# Nanobody swaps against a ribonuclease P protein

The target was the protein component of ribonuclease P from Bacteroidales: MENDMNIFADRNTFRKAEHLCLKRDLDTLFAEGKSFVCFPFRITYRFCERDGAPAKIVVIAQKKRFKRAYQRVELRRLMRESYRVNKHPLVSELINKNVGMHIAFVYVDQKIEPYAFFDKKMKLAITKLNAIVAEK

The starting binder was this nanobody: QVQLQESGGGLVQAGGSLRLSCAASGSVDNIFLMGWYRQAPGKQRELVAHSSDLGDTNYADSVKGRFTISRDNAKNTVYLQMNSLKPEDTAVYYCNAGKWLYGPDYDPYWGQGTQVTVSS

Backbone model:
């Protein structure tokens, strides 16, 4: 059996267990979570007891801002990909603290930026989340 | 409903400075993000700068070091100090605000725009 570090922290994977998808969990996140802005993302997070993966995330591209489905699909792909390759310090700290985190990334820019922009900004967002976890 | 009113645009010579203001009125609770976009003729609207209600700032690379965004939360007003202006800064500047709703939802609001023209 692979350990948590091999499964969640040491790989550039994004497994189903890392998806925040239950309605109750989403409702709780937005009702009780704390937020900050790391443009182009508004990030809402809360700590929780671990239930499988250390971090569970959702990425959101609003239909009222991006009317065409292909735009929302592309935005979600860019957010997931940039998270997948940059998540490791956050996931490692959560494992070390033995705590879980639910996170939403809401895209708030008016246009779809290049991947390099997503990568740069996601790295900054993860650094801030990691600092929040370190101070827990 | 949030109404945004820009002011401070105008004509300036290259190397000069302008200060834009944008005041929000109406239902101004939960405005988490205020900032500026610009659009030059024939070009797509682009981000210039944003400021969050907690003081986080973000700038486009093309203006970093020359433009400074600031925010007065008590007056629901955002300012853009534009220094070392170049002809390529010529555009209509639009104030933008994001008002938090419930869940992942927010409403964006836009001003009508203010013209900035930088002559060479």
């Amino acid at each position: 059996m692979e350990n948590d570090m091999n499964i969640f922290a040491d790989r550039n994977t994004f497994r189903k267990a890392e998806h925040l998808c239950l309605k109750r969990d989403l409702d709780t996140l937005f009702a009780e979570g704390k937020s900050f802005v790391c443009f182009p993302f508004r990030i809402t997070y809360r700590f929780c007891e671990r239930d499988g993966a250390p971090a569970k995330i959702v990425v959101i591209a609003q239909k009222k801002r991006f009317k065409r489905a292909y735009q929302r699909v592309e935005l979600r792909r860019l957010m997931r990909e940039s998270y997948r390759v940059n998540k490791h310090p956050l996931v490692s700290e959560l494992i070390n603290k033995n705590v879980g985190m639910h996170i939403a990334f809401v895209y708030v820019d008016q246009k779809i930026e290049p991947y390099a922009f997503f990568d740069k900004k996601m790295k900054l967002a993860i650094t801030k989340l990691n600092a929040i976890v370190a101070e827990k | 409903q949030v109404q945004l009113q820009e002011s401070g645009g105008g004509l300036v010579q290259a190397g000069g400075s302008l200060r834009l203001s944008c005041a929000a009125s109406g239902s101004v609770d939960n405005i988490f993000l205020m900032g500026w976009y610009r659009q030059a003729p024939g070009k797509q609207r682009e981000l210039v700068a944003h400021s969050s209600d907690l003081g986080d700032t973000n700038y486009a690379d093309s203006v970093k070091g020359r433009f400074t965004i600031s925010r007065d939360n008590a007056k629901n007003t955002v300012y853009l100090q534009m220094n070392s202006l170049k002809p390529e800064d010529t555009a209509v500047y639009y104030c933008n605000a994001g008002k938090w709703l419930y869940g992942p939802d927010y409403d964006p609001y836009w001003g009508q725009g203010t013209q900035v023209t930088v002559s060479s």

The target site combined greasy side chains (Phe30, Val37, Phe39, Ile60, Val108) with basic ones (Arg42, Lys64, Arg65, Lys121, Lys128). All structures and binding effects here were computed, not measured in a laboratory.

Numbering is sequential along each chain rather than by an antibody scheme. Every swap was in the binder, and each mutant was built from and compared with the parent, the best design so far.

## Leu54→Phe

Leu54, in CDR2, grazed target Ser35. Our model estimated that the swap sharply diminished binding. No reliable pose emerged; perhaps the ring was too bulky here.

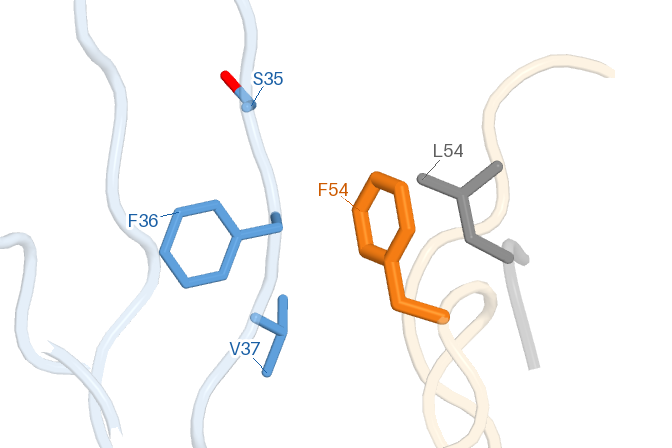
Leu54→Phe near Ser35, Phe36 and Val37, with the old side chain gray, the new one orange and target residues blue. Throughout, dashed lines are the polar contacts of just the one model drawn; the text counts only contacts that most of the models share.

## Leu54→Tyr and Pro104→Ser

Besides Leu54, this mutant replaced CDR3's Pro104, which rested on target Phe30 and Ile60 and hydrogen-bonded to Gln62 through its backbone. Binding was predicted to deteriorate greatly. The complex could not be modelled confidently, and either a second aromatic at 54 or lost proline packing could have been responsible.

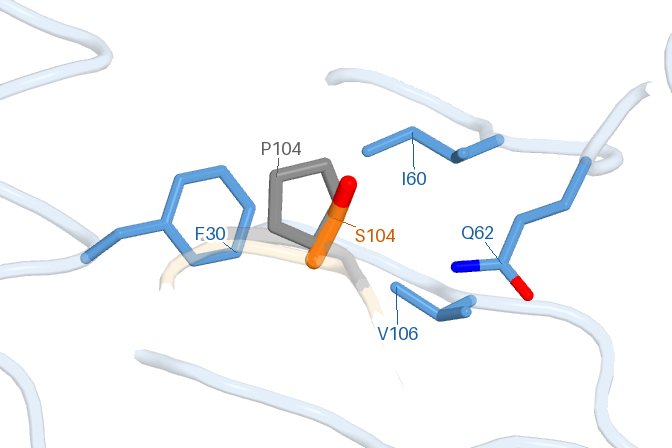
Pro104→Ser near Phe30, Ile60 and Gln62.

## Leu101→Tyr, Pro104→Ala, Asp107→Ser and Pro108→Arg

Alongside Pro104 in CDR3, Leu101 brushed target Lys64, Asp107 formed a salt bridge with it, and Pro108 skimmed Arg65. The short version: much worse predicted binding. The pose was uncertain, but trading an acid for a base plausibly suited this positive patch poorly.

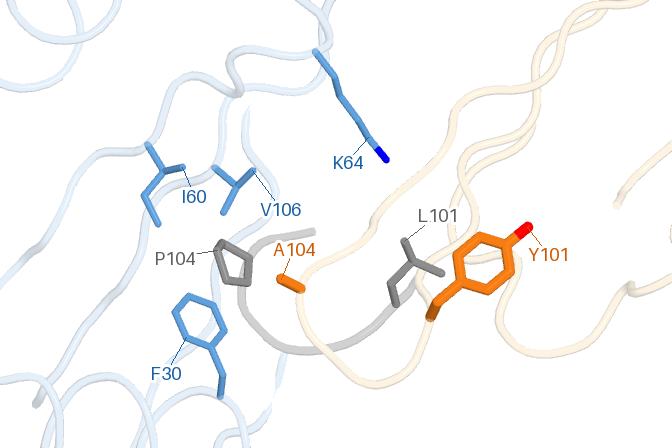
Pro104→Ala and Leu101→Tyr, overlaid on the parent's pose, near Phe30, Ile60 and Lys64.

## Leu101→Asn, Tyr102→Trp, Pro104→Asp and Tyr106→Met

Leu101 and Pro104 changed along with Tyr102, which grazed target Asp27 and Ala31, and Tyr106, which lay against Gln62, Arg65 and Val108 and hydrogen-bonded to Lys64 and Arg65. We predicted a steep fall in binding. No dependable pose resulted; a charge beside greasy residues and the missing ring at 106 were both suspects.

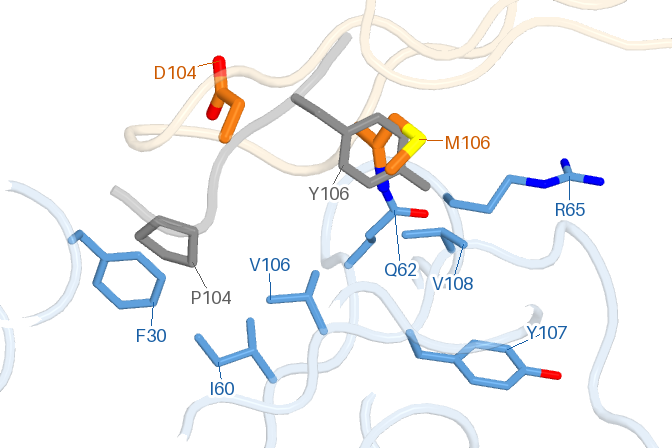
Tyr106→Met and Pro104→Asp near Phe30, Ile60, Gln62 and Val108.

## Pro108→Ser

Pro108 made only glancing contact with target Arg65. For this mutant, modelled binding deteriorated severely. The model found no convincing pose, which so light a contact did not explain; proline may have steadied this parent's loop.

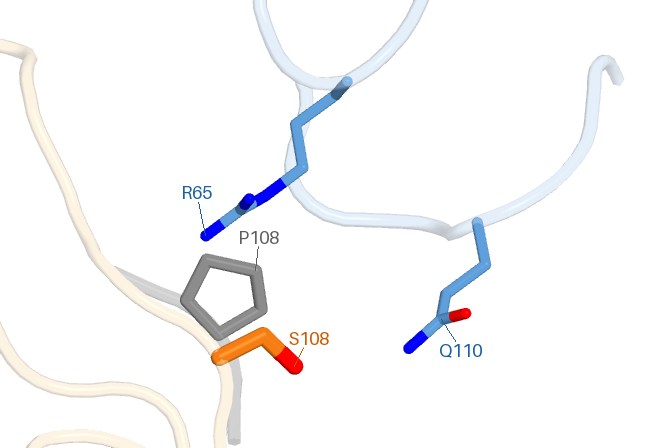
Pro108→Ser near Arg65 and Gln110.

## Asn58→Trp

CDR2's Asn58 leaned on target Phe39 and hydrogen-bonded to Lys121. The predicted result: far weaker binding. The binder could not be placed reliably, possibly because tryptophan needed too much room.

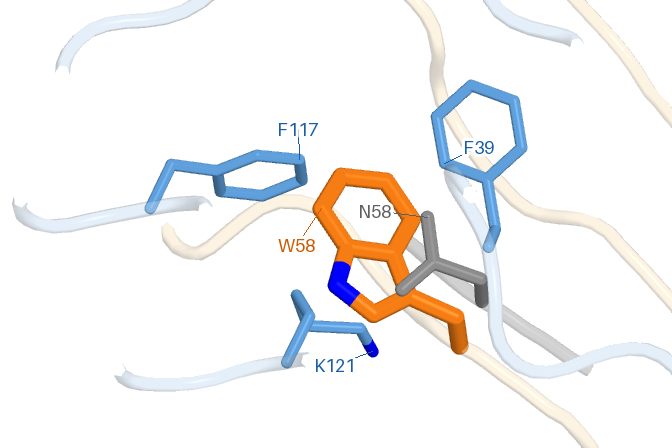
Asn58→Trp near Phe39, Phe117 and Lys121.

## Gly98→Leu

Gly98, in CDR3, had no lasting target contact. Our model estimated that the swap greatly boosted binding. Leu98 packed against target Val108, while binder Tyr106 gained a hydrogen bond to the target's Tyr107 backbone and Pro108 settled against Arg65. Leucine probably filled a hydrophobic gap and braced the loop. This mutant became the parent.

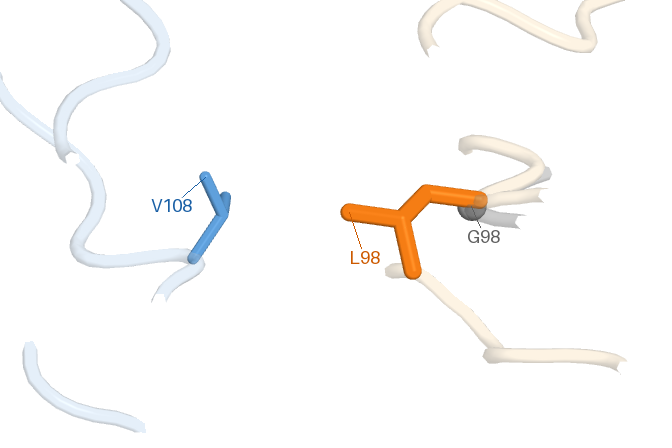
Gly98→Leu beside Val108.

## Asp56→Glu and Tyr102→Arg

CDR2's Asp56 formed a salt bridge with target Lys128, and Tyr102 now had no steady partner. With both swaps, binding was expected to improve. Glu56 kept the bridge and reached target Phe36, while Arg102 made no steady contact. The longer acid offered a plausible explanation, though neither swap was tested alone. Both were carried forward.

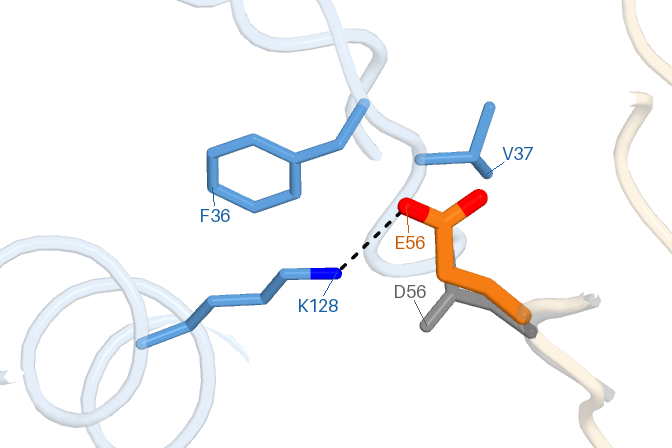
Asp56→Glu near Phe36, Val37 and Lys128.

## Leu98→Phe, Pro104→Leu, Asp105→Gln and Tyr106→Thr

In CDR3, Leu98 touched target Val108, Pro104 touched Phe30 and Ile60, Asp105 hydrogen-bonded to Gln62, and Tyr106 covered Gln62, Arg65, Val106 and Val108. In short: much worse computed binding. Phe98 and Leu104 reached additional residues, but Gln105 only grazed Gln62, and Thr106 hydrogen-bonded to Gln62 without replacing the ring's packing. Binder Asp107 also lost a bridge to Arg65. The losses apparently outweighed the gains.

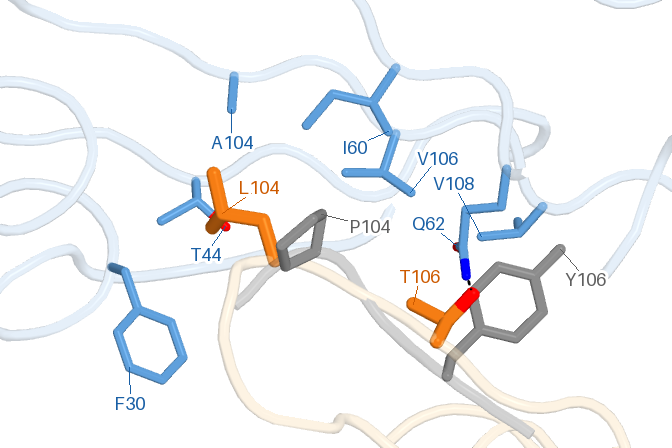
Tyr106→Thr and Pro104→Leu near Phe30, Ile60, Gln62 and Val108.

## Ser52→Phe, Tyr106→Trp, Asp107→Gln and Pro108→Val

CDR2's Ser52 touched target Val37. Next to Tyr106, Asp107 bridged Lys64 and Arg65, and Pro108 rested on Arg65. Our model estimated a large drop in binding. Trp106 kept much of the packing, but Gln107 lost both bridges and Val108 of the binder left Arg65. Phe52 reached Phe39 while binder Leu33, Leu47 and Leu54 lost contacts, suggesting crowding on top of the lost charge.

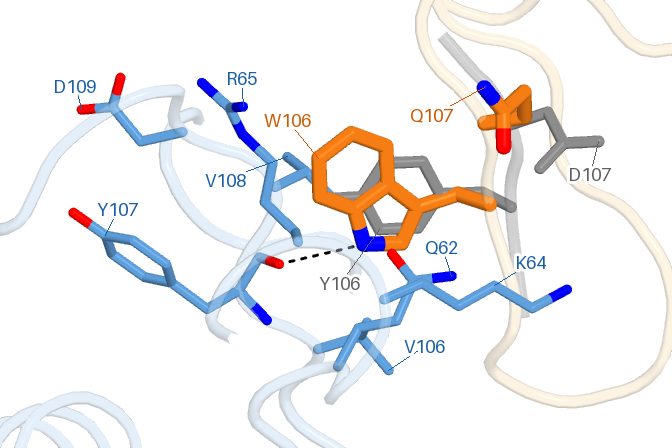
Tyr106→Trp and Asp107→Gln near Gln62, Lys64, Arg65 and Val108.

## Tyr106→Arg and Asp107→Asn

This pair replaced the ring over target Val106 and Val108 and the acid beside Lys64 and Arg65. Predicted binding deteriorated drastically. No trustworthy pose appeared, consistent with lost packing and repulsion from those basic residues.

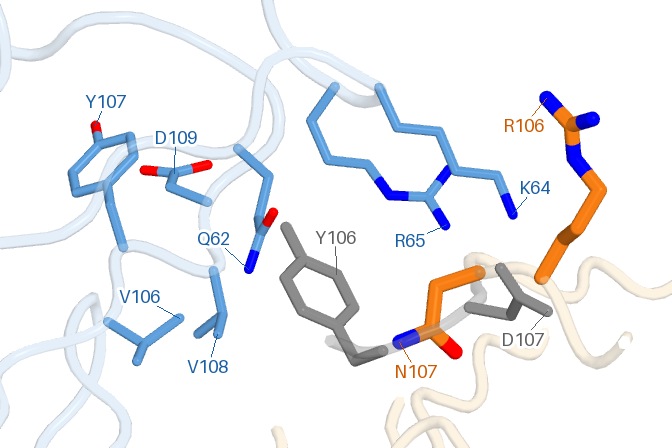
Tyr106→Arg and Asp107→Asn, overlaid on the parent's pose, near Lys64, Arg65 and Val108.

## Tyr106→Phe

Tyr106 combined ring packing with a hydrogen bond to the target's Tyr107 backbone. The upshot: no real change in predicted binding. Phe106 lost that bond but kept the packing, and its backbone hydrogen-bonded to Gln62 and Lys64. A few other contacts lapsed, including binder Asp107's bridge to Arg65. The ring apparently mattered more than the hydroxyl. The parent stayed.

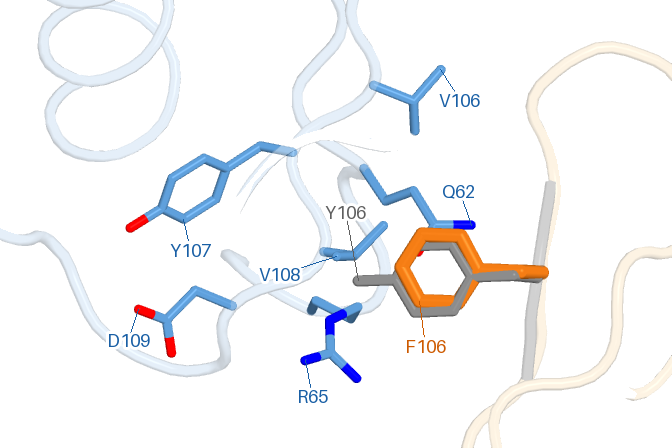
Tyr106→Phe near Gln62, Arg65, Val106 and Tyr107.

## Asn58→His, Asn96→Asp, Tyr106→Phe and Pro108→Ser

Asn58 touched target Phe39 and Lys121, CDR3's Asn96 had no steady contact, Tyr106 covered its usual patch, and Pro108 lay against Arg65. Our model estimated that these swaps together boosted binding. His58 gave up Lys121 but packed on both Phe39 and Phe117, and binder Glu56 reached Val37. Asp96 stayed out of contact, Phe106 behaved as before, and Ser108 only brushed Arg65.

A compact ring may have suited position 58, although no swap could be credited individually. Ser108, predicted to be very damaging alone in the starting design, was tolerated in this setting. All four entered the parent.

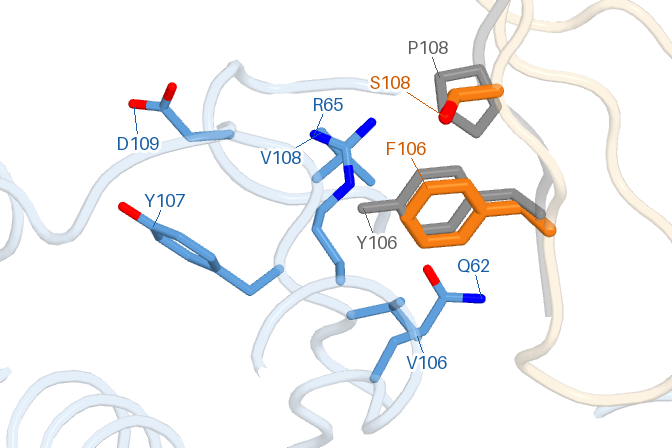
Tyr106→Phe and Pro108→Ser near Gln62, Arg65 and Val108.

## Phe32→Gln

CDR1's Phe32 nestled against target Val37, Arg42 and Val108. For this mutant, binding was predicted to weaken. Gln32 hydrogen-bonded to Ser35 and Arg42, but these bonds and small gains elsewhere apparently could not replace the ring's hydrophobic packing.

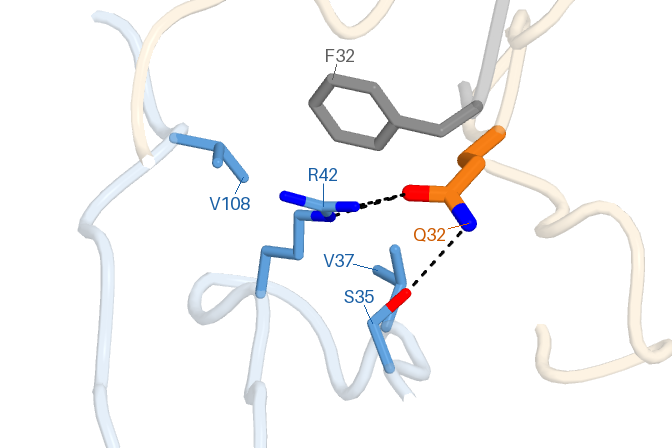
Phe32→Gln near Ser35, Val37, Arg42 and Val108.

## Leu98→Gly and Pro104→Arg

Leu98 sat against target Val108, and Pro104 against Phe30 and Ile60. The short version: worse modelled binding. Arg104 kept that packing and added Leu26 and a salt bridge to Asp27, but Gly98 lost Val108. Given leucine's earlier effect, its removal was the likelier cause.

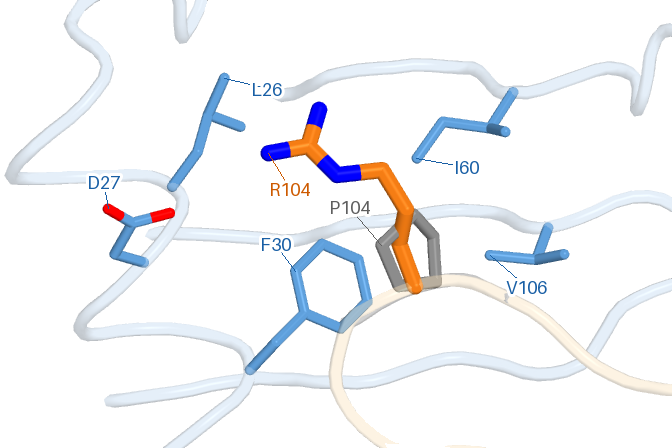
Pro104→Arg near Leu26, Asp27, Phe30 and Ile60.

## Leu98→Glu, Pro104→Trp, Phe106→Trp and Asp107→Arg

Leu98, Pro104 and Phe106 supplied much of CDR3's hydrophobic packing, and Asp107 paired with target Lys64. We predicted that binding fell sharply. The pose was unresolved; an acid beside valine, a base beside lysine and two bulky rings were all possible causes.

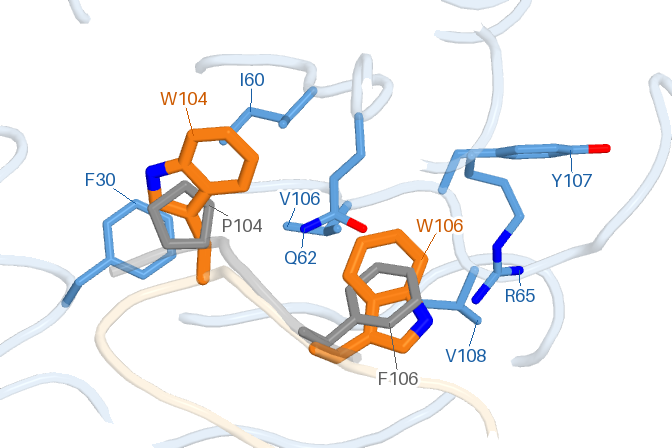
Phe106→Trp and Pro104→Trp near Phe30, Ile60, Gln62 and Val108.

## Ser108→Thr

Ser108 lightly touched target Arg65. With threonine, binding was expected to persist about unchanged. Thr108 hydrogen-bonded to Arg65, but water may have competed for that bond. The parent was retained.

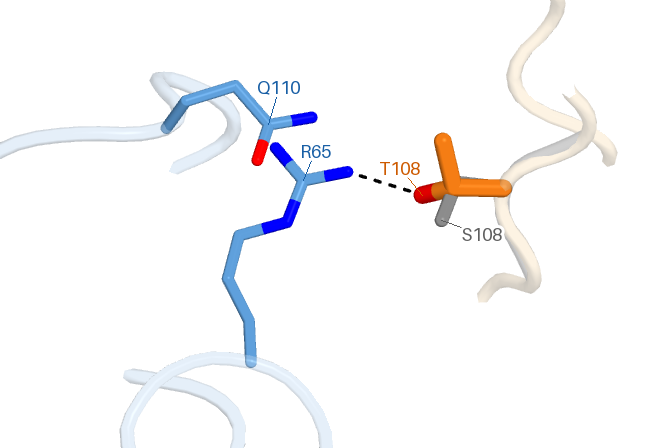
Ser108→Thr near Arg65 and Gln110.

## The best design

The best design carried Asp56→Glu, Asn58→His, Asn96→Asp, Gly98→Leu, Tyr102→Arg, Tyr106→Phe and Pro108→Ser. Its interface was modelled confidently, and it was predicted to bind far better than the start.

Its sequence was: QVQLQESGGGLVQAGGSLRLSCAASGSVDNIFLMGWYRQAPGKQRELVAHSSDLGETHYADSVKGRFTISRDNAKNTVYLQMNSLKPEDTAVYYCDALKWLRGPDFDSYWGQGTQVTVSS

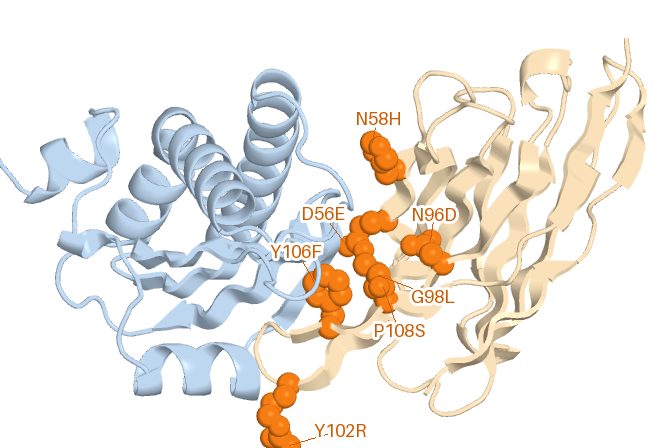
The final complex, with the target pale blue, the binder pale orange and side chains that differ from the start as orange spheres.

## What this target wants from a binder

The predictions favored hydrophobic cover around target Val108: leucine at binder position 98, phenylalanine at 32, and phenylalanine or tyrosine at 106. Binder Pro104 covered Phe30 and Ile60, and His58 met Phe39 and Phe117. Untested support came from binder Leu33, Leu47 and His50 on Phe39, Trp100 on Arg42, and framework Tyr37 and Trp110 on Gln110.

They also favored acids facing the target's lysines, with binder Glu56 at Lys128 and Asp105 and Asp107 at Lys64, though those charges were never tested in isolation.

They argued against aromatics at 54, tryptophan at 58 and trading hydrophobic packing for polar contacts. Every mutant lacking Asp107 or a ring at 106 also fared far worse in the predictions, always alongside other swaps. Position 108 depended on context, so its proline is best replaced with caution.